# Designing a minibinder against an archaeal acylphosphatase

How can one small protein cover exposed hydrophobic side chains while also accommodating the charges around them? That is the problem at this site on an archaeal acylphosphatase, where a helix rich in aromatic and aliphatic residues lies beside polar loops and strands. Burying nonpolar surface is generally favorable, but a polar group that loses its water needs a new partner.

The target sequence is: MNEKRVKKMMLNKRIVIEGEKVHNVGYRPFLLWKACELGIPNYDAKNVEEEGKQMMIVSFGGEENQLKSFIEFVKENYPPRAKVSGVSEDEPPERVMSMDSYIKFLHVEQLYELAHIPQIYKELKNVNGVIQI

The starting binder, a helical protein of 85 residues, is: NNDFVIELLKLMIDFLQSVLKMGVKEAEKEIEKLMKEIRKAIKKIEDGDLSPEEIQKIVKKLIEKLYDLPYFVNANDDDDDDDDD

Modelled complex:
Amino acid sequence: MNEKRVKKMMLNKRIVIEGEKVHNVGYRPFLLWKACELGIPNYDAKNVEEEGKQMMIVSFGGEENQLKSFIEFVKENYPPRAKVSGVSEDEPPERVMSMDSYIKFLHVEQLYELAHIPQIYKELKNVNGVIQI
Amino acid sequence: NNDFVIELLKLMIDFLQSVLKMGVKEAEKEIEKLMKEIRKAIKKIEDGDLSPEEIQKIVKKLIEKLYDLPYFVNANDDDDDDDDD
Repeated sequence: MNEKRVKKMMLNKRIVIEGEKVHNVGYRPFLLWKACELGIPNYDAKNVEEEGKQMMIVSFGGEENQLKSFIEFVKENYPPRAKVSGVSEDEPPERVMSMDSYIKFLHVEQLYELAHIPQIYKELKNVNGVIQI
Repeated sequence: NNDFVIELLKLMIDFLQSVLKMGVKEAEKEIEKLMKEIRKAIKKIEDGDLSPEEIQKIVKKLIEKLYDLPYFVNANDDDDDDDDD
């Protein structure tokens, strides 16, 4: 009996990107754009620091060809300011949130940063200005 | 004026509702508990009961609870077993 139709399987993957500088280099929006371009339906990315080592844990789920293309992209392309020492695969996650849910979470993070601005502005009005970088 | 903070808290509820729709049974009670905490915080902020410092501490704690939700990690991610009621 031949399998005439290749069954599309939804798979989950997790990769770990580690290096001297992988945080605050634009990595999360860089990878999000590619995941969206590939049509990956389930996706999140999370910065983790472990004893001074910067890591980014990327969990994604979709069709096998989408995941292979994404992994290949991650291994070959870094944001310009990133200093990556390794990209490795980790245990597949049981669940990956939808891309829509992840984007809502990013909006929460962005507004959280904005919610701090009024407090910082109040401090600037009451004391000397913040020394510029 | 606390409008940005209230909007942030409402977005957190919207995010949590979207995760509930995914049907993650093992996280359902934790998510509902966190949404209840967020709604309570909104009411206190609207009533003017909290100082700016208290608001920032509450928002930081709620953000940290979002990051700790099990939907970000596999089912065997340990919570704090010492404090399990």

Every structure and every effect on binding described here is a computational prediction, and none is a measurement. All mutations are in the binder. Each variant is made from the current lead, initially the starting binder, and compared with it.

## Helix 1 and the start of helix 2

Binder S18, in helix 1, hydrogen-bonds to target S101 and rests against K104. Binder E26, in helix 2, forms a salt bridge with target R95 but lies near the like-charged E94. Would S18->G/E26->D make the binder better? Probably not; its predicted binding looks worse. The variant cannot be placed reliably on the target, so its contacts are unknown. Glycine removes a hydroxyl and tends to destabilize helices, while aspartate shortens the acid's reach. Either could contribute.

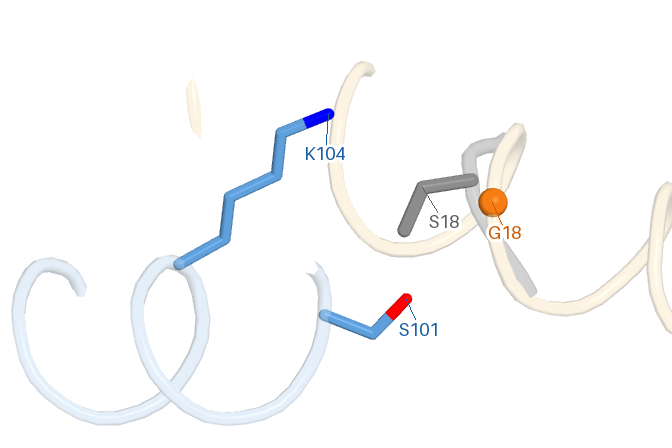
S18->G near target S101 and K104, with the old side chain in gray, the new one in orange and target residues in blue. In every panel, a dashed line is a polar contact in that particular model; a bond that most other predictions lack is treated as absent in the text.

Binder F15, in helix 1, sits among target M97, S101, K104 and F105, while V73 in helix 3 only grazes R14, K46 and R95. Does F15->Q/V73->I raise binding? It doesn't; it is predicted to lower it. No dependable complex emerges. Replacing a well-surrounded aromatic ring with a polar amide is the likelier cause, though the mutations are not tested separately.

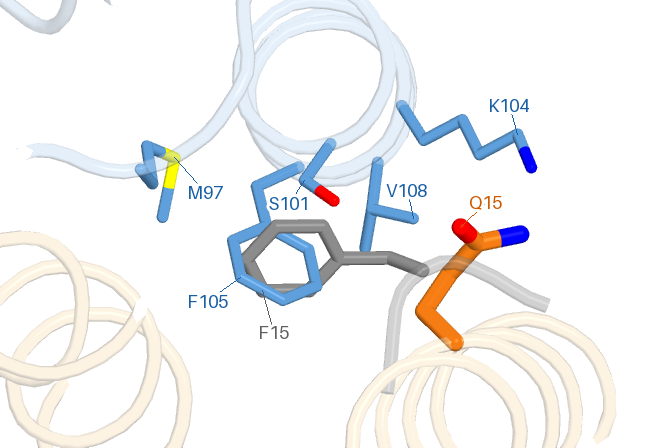
F15->Q among target M97, S101, K104, F105 and V108.

Should E26->S, which replaces the binder's acid between target R95 and E94, be considered a gain-of-binding variant? No, the predicted effect is neutral, and the lead is unchanged. Serine makes no lasting contact with the target. An attraction and a repulsion disappear together and may roughly cancel.

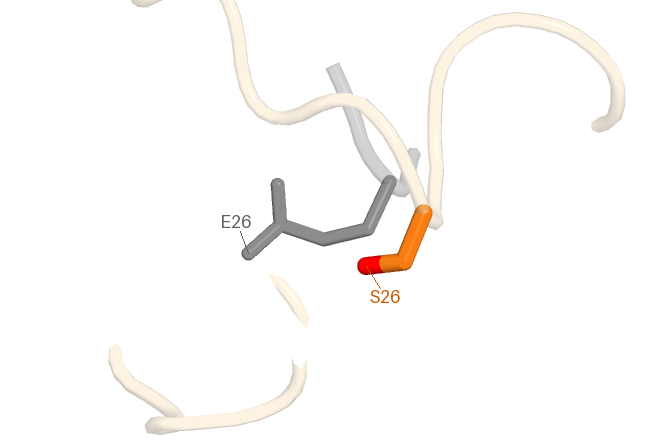
E26->S with the old binder laid onto the new pose, and no target residue near enough to draw.

## The hydrophobic face and its edges

Binder L8, in helix 1, nestles against target V108, L111 and Y112, whereas P52 in helix 3 has no regular partner. True or false: L8->Y/P52->E weakens binding? True, according to the prediction. The binding geometry becomes uncertain. Tyrosine may be too bulky for the space leucine fills, although losing the proline could also affect the binder's fold.

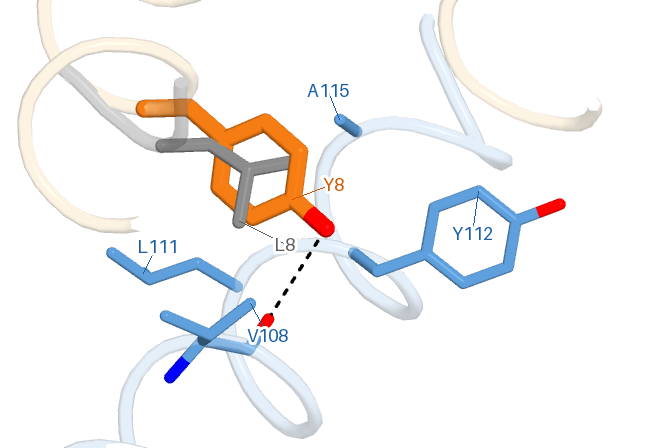
L8->Y beside target V108, L111, Y112 and A115.

Binder E7, in helix 1, brushes target L111, and E26 still pairs with R95. Compared with the current lead, does E7->Y/E26->Q improve binding? No, computed binding declines, and no clear arrangement is found. Since serine is tolerated at position 26, losing that charge is an unlikely explanation by itself. Suspicion falls more on the tyrosine.

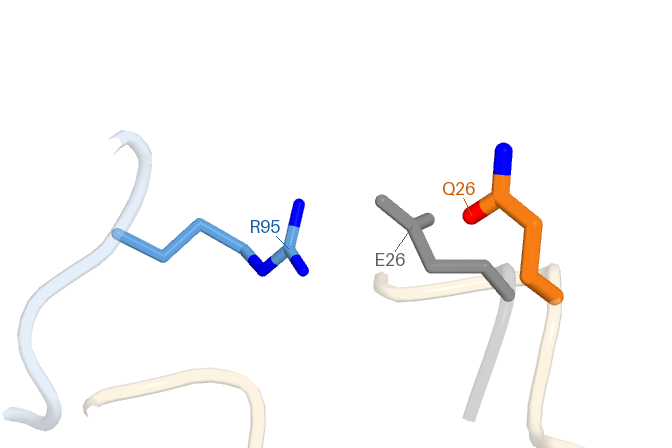
E26->Q near target R95, with the variant laid onto the earlier design's pose.

In helix 1, binder F4 leans on target L111 and M12 on V108. Is it true that F4->V/M12->L would impair recognition? Yes, recognition is predicted to suffer. The variant has no well-defined position on the target. Both replacements are hydrophobic but shorter, so they may not reach their partners as well.

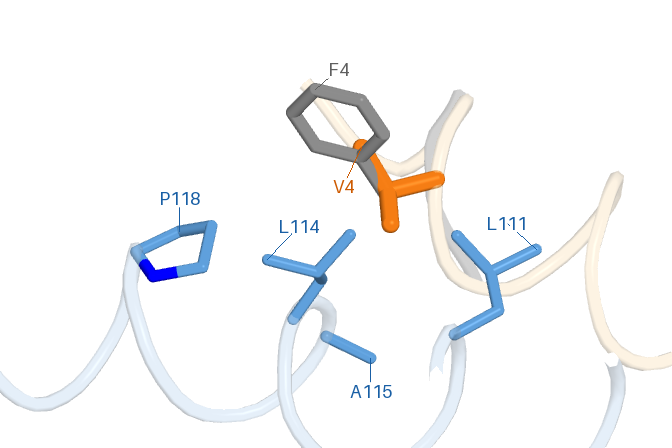
F4->V near target L111, L114, A115 and P118, with the variant laid onto the earlier design's pose.

Binder L8 touches target V108, L111 and Y112, while Y67 in helix 3 lies against F105 and hydrogen-bonds to E109. Would L8->M/Y67->M make a better binder? Probably not; it looks worse in the prediction, with no trustworthy view of its contacts. Flexible methionine may reproduce neither the branched shape of leucine nor the flat ring of tyrosine.

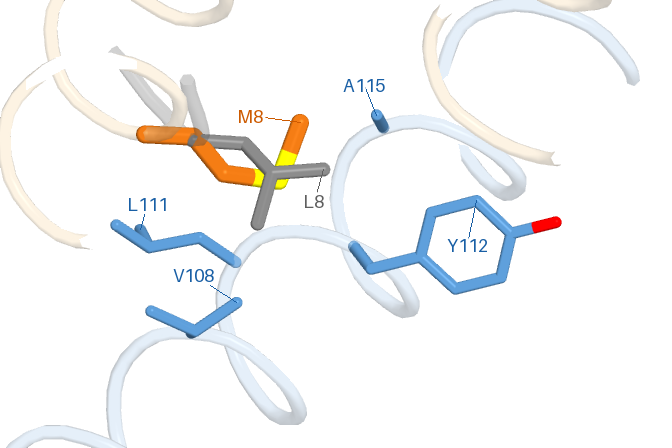
L8->M beside target V108, L111, Y112 and A115.

Binder S18 hydrogen-bonds to target S101, and F72 in helix 3 contacts M97 and F105. Does S18->V/F72->Y raise binding? It doesn't; modelled binding falls, and the docking is unresolved. Like glycine, valine lacks the serine hydroxyl, a possible common cause. Tyrosine also brings a polar group toward a nonpolar patch.

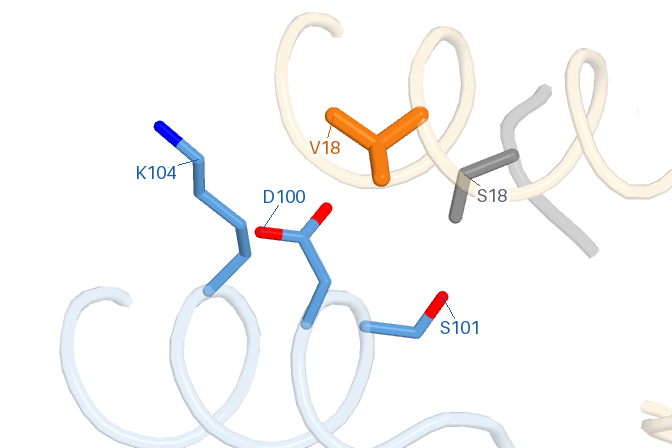
S18->V near target D100, S101 and K104.

Binder E7 just reaches target L111, and P52 has no consistent target contact. Should E7->F/P52->M count as a gain-of-binding variant? No, it is predicted to lose binding, and it settles into no convincing complex. The original contacts are too sparse to explain this. Both aromatics tried at position 7 fare poorly, as do both replacements of P52, but always with another mutation present.

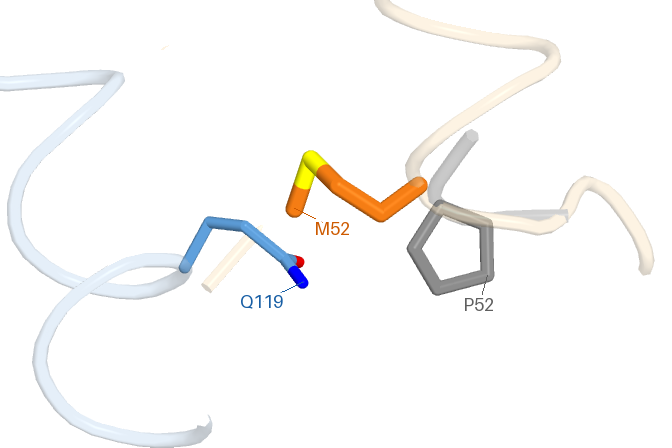
P52->M near target Q119, with the variant laid onto the earlier design's pose.

Binder L8 fits against target V108, L111 and Y112, and E26 sits by R95 and E94. True or false: L8->I/E26->L weakens binding? True, it is expected to be weaker. Its placement is again uncertain. Isoleucine matches leucine in size but branches nearer the backbone. Together with the tyrosine and methionine variants, this suggests that shape matters at position 8, though none isolates the effect.

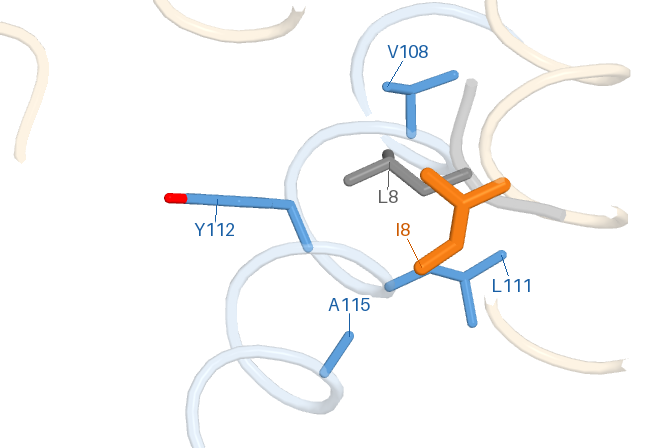
L8->I beside target V108, L111, Y112 and A115.

Binder V19, in helix 1, makes only glancing contact with target S101. Does V19->T improve on the current lead? No, predicted binding declines, and the complex is poorly defined. So light a contact hardly explains the loss. Threonine swaps a methyl for a hydroxyl, which might disturb the binder's own hydrophobic packing.

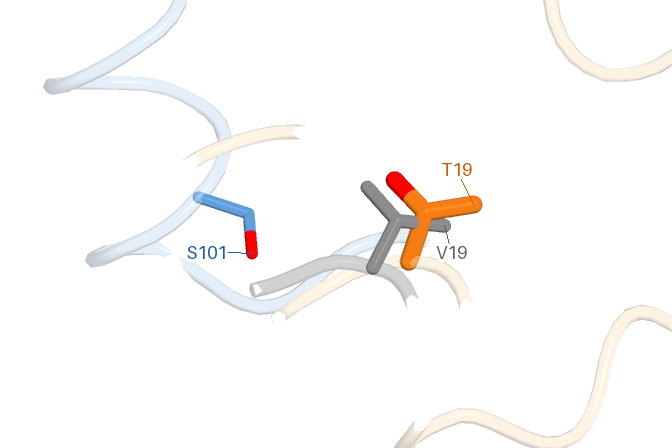
V19->T near target S101.

## Helix 3 and the neighboring polar contacts

In helix 3, binder Q56 rests against target Q119 and V59 against Y112. Is it true that Q56->L/V59->Y would impair recognition? Yes, the prediction is for poorer recognition, with no reliable binding mode. Tyrosine may crowd target Y112, while leucine puts a nonpolar group beside an amide.

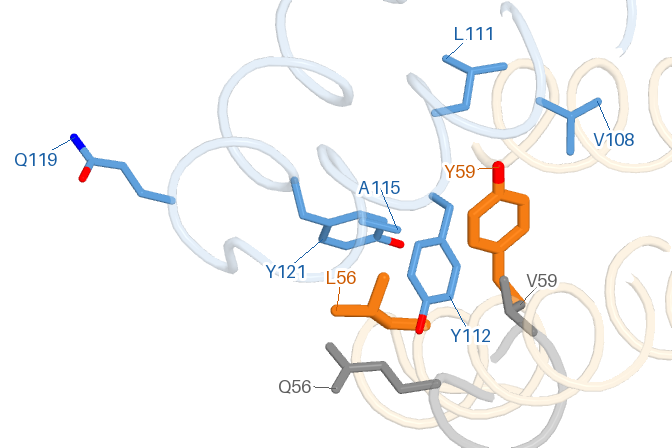
Q56->L/V59->Y near target V108, L111, Y112, A115, Q119 and Y121.

Binder I63, in helix 3, contacts target Y112, and Y67 meets F105 and E109. Would I63->V/Y67->N make the binder better? Probably not; computed binding looks worse, and the new contacts cannot be established. Valine is a modest trim, whereas asparagine removes the whole ring that covers target F105, making it the stronger suspect.

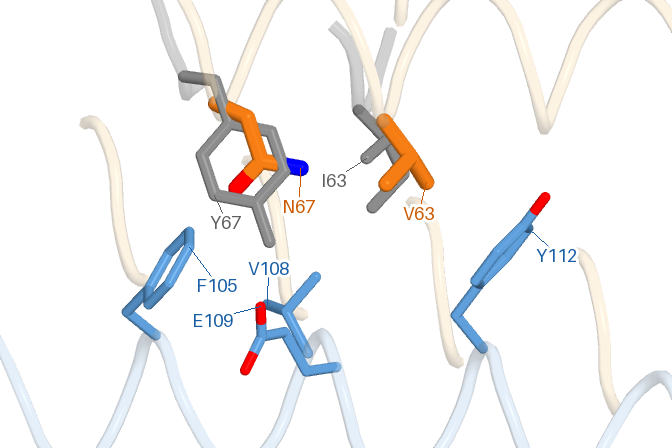
I63->V/Y67->N near target F105, V108, E109 and Y112.

Binder D14, in helix 1, forms a salt bridge with target K104, while Y67 touches F105 and hydrogen-bonds to E109. Does D14->E/Y67->D raise binding? It doesn't; it lowers predicted binding and leaves the orientation in doubt. Glutamate preserves the charge at position 14, but aspartate at 67 could be repelled by target E109. All the Y67 replacements lack its ring, which may be their shared problem.

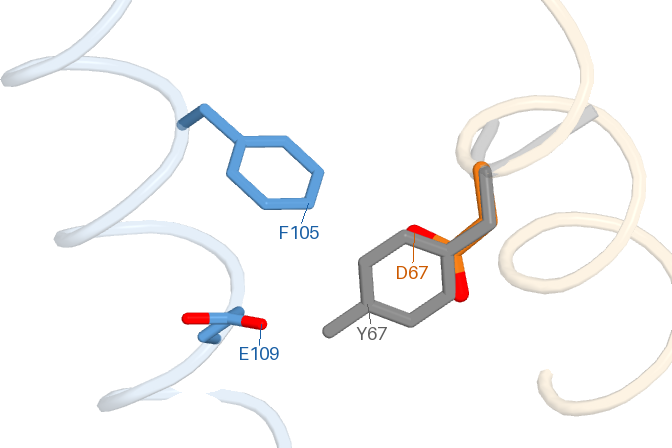
Y67->D near target F105 and E109, with the variant laid onto the earlier design's pose.

## The end of helix 1

Binder M22 lies against target M97, in the loop leading into the target helix. Should M22->D be considered a gain-of-binding variant? Yes, the predicted gain is large, and it becomes the current lead. D22 sits against target S98 and hydrogen-bonds to its backbone and to the side chains of S98 and S101. Binder S18 also engages S101 more fully, and P70 now touches R95.

The start of a helix typically offers backbone NH groups and a partial positive charge. A short carboxylate suits that setting, and its directional bonds probably anchor the binder more precisely than methionine can.

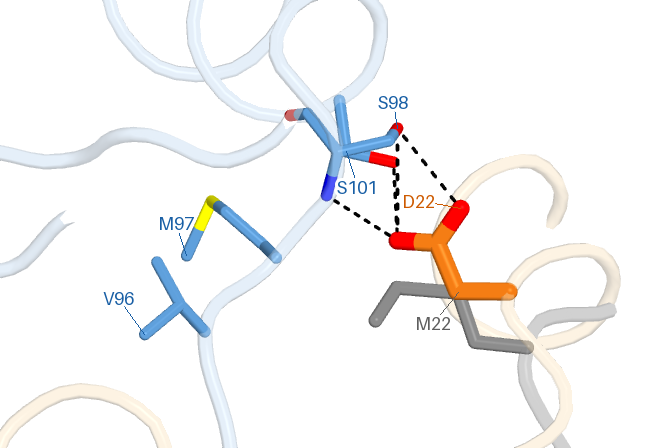
M22->D beside target V96, M97, S98 and S101.

## The end of helix 3 and the following loop

Binder P70, in helix 3, touches target R95, while loop residue A75 has no persistent partner. True or false: P70->R/A75->N weakens binding? False, it is predicted to bind more strongly, and both mutations join the lead. R70 forms a salt bridge with target D44, hydrogen-bonds to the A45 backbone and lies along M97 and F105. N75 hydrogen-bonds to target R14.

The binder shifts, gaining hydrogen bonds from S18 to target D100 and from the F72 backbone to R95. It loses the salt bridge from D14 to target K104, as well as the contacts of L66 with F105 and Y71 with R95. Reaching the target's strands appears to outweigh these losses, though the credit belongs to the pair.

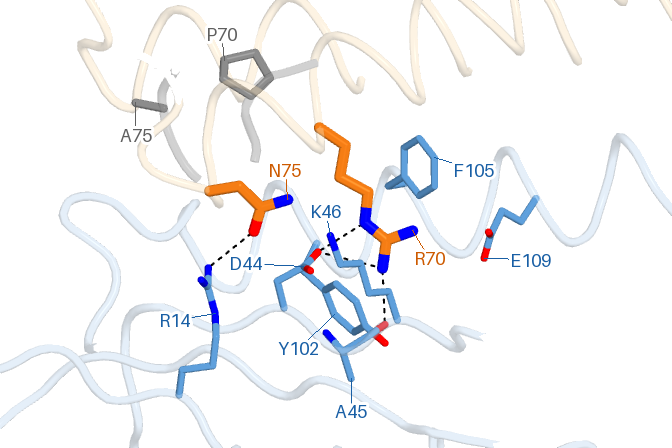
P70->R/A75->N near target R14, D44, A45, K46 and F105, with the old binder laid onto the new pose.

Binder Y71, in helix 3, skims target K46. Loop residue N76 contacts target P93 and hydrogen-bonds to the E94 backbone. Does Y71->D/N76->L improve on the current lead? Yes, modelled binding improves, and both mutations are carried forward. D71 forms a salt bridge with target K46, while L76 settles against R14, K46 and I57. Binder N75 now touches P93 and makes a backbone hydrogen bond with R14.

Lysine and arginine have charged tips on hydrocarbon stems. The pair plausibly exploits both features, with aspartate meeting a charge and leucine covering the stems.

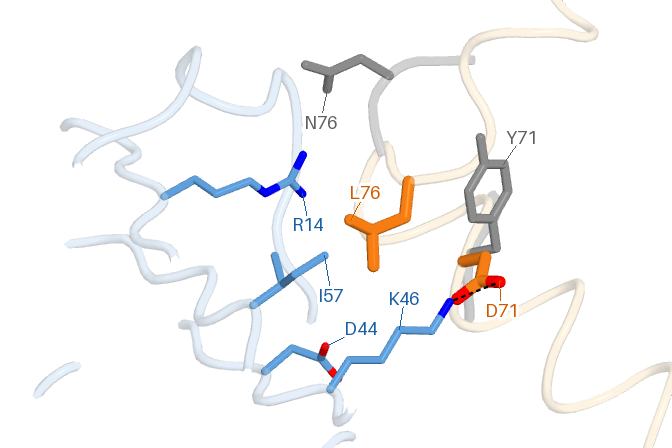
Y71->D/N76->L near target R14, D44, K46 and I57, with the old binder laid onto the new pose.

## Side chains on helices 1 and 3

Binder D22 hydrogen-bonds to target S98 and S101, and D71 pairs with K46. Is it true that D22->A/D71->Q would impair recognition? Yes, predicted recognition drops sharply, so the lead keeps both aspartates. A22 loses touch with the target, and binder S18 loses a backbone hydrogen bond to S101. Q71 still hydrogen-bonds to target K46, without the charge pairing. Given the effect of M22->D alone, position 22 probably accounts for much of the loss.

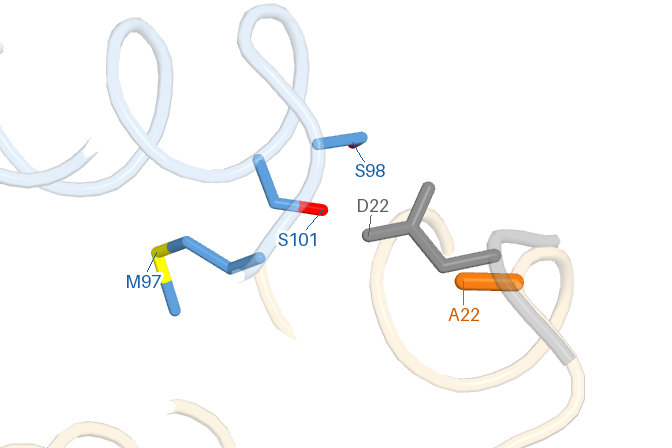
D22->A near target M97, S98 and S101.

Binder I63 rests against target Y112. Would I63->A make the binder better? Probably not; predicted binding looks unchanged, and the lead retains isoleucine. Alanine still touches Y112. Binder L66 gains contacts with target F105 and V108, and F4 with L114, while V24 leaves R95 and Y67 loses its hydrogen bond to E109. Small adjustments seem to compensate, which also points toward Y67->N as the trouble in I63->V/Y67->N.

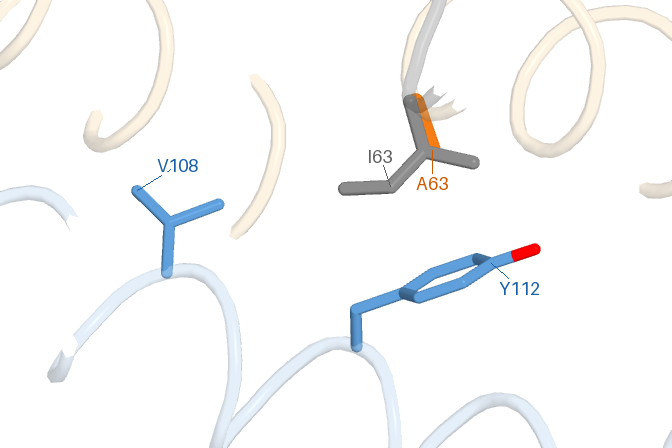
I63->A near target V108 and Y112.

## The complete interface

The best design overall carries M22->D/P70->R/Y71->D/A75->N/N76->L. Its predicted binding is far better than that of the starting binder, and its interface is modelled with confidence.

Its sequence is: NNDFVIELLKLMIDFLQSVLKDGVKEAEKEIEKLMKEIRKAIKKIEDGDLSPEEIQKIVKKLIEKLYDLRDFVNNLDDDDDDDDD

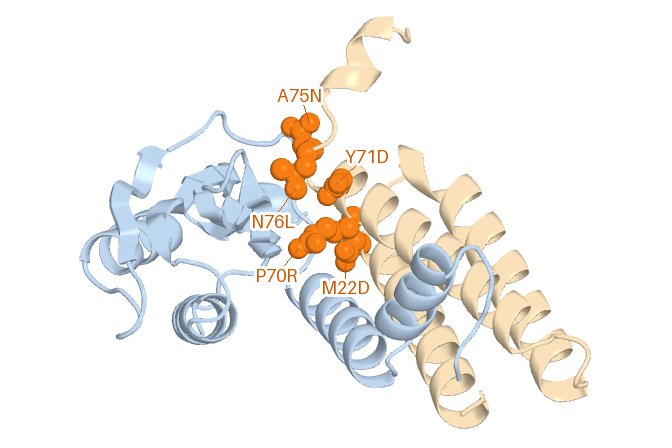
The final complex, with the target in pale blue, the binder in pale orange and side chains that differ from the start as orange spheres.

The predictions favor a hydrophobic face held in place by well-matched polar contacts. Binder F4, L8, L11, M12, F15, V59 and Y67 cover the target's nonpolar stretch from M97 to Y112. Leucine at 8 and aromatic rings at 15 and 67 look worth keeping, although that evidence comes from paired mutations.

The clearest preference is for aspartate at binder position 22, facing target S98 and S101, with serine at 18 alongside. On the target's strands, the favored combination is binder R70 reaching D44, D71 pairing with K46, N75 bonding to R14, and L76 covering I57 and the nearby stems. Binder position 26 tolerates serine, and 63 tolerates alanine.

The predictions argue against removing the carboxylate at 22 or putting threonine at 19. More tentatively, they discourage new aromatic bulk at binder positions 7, 8 and 59, and small polar residues in place of the rings that cover target F105.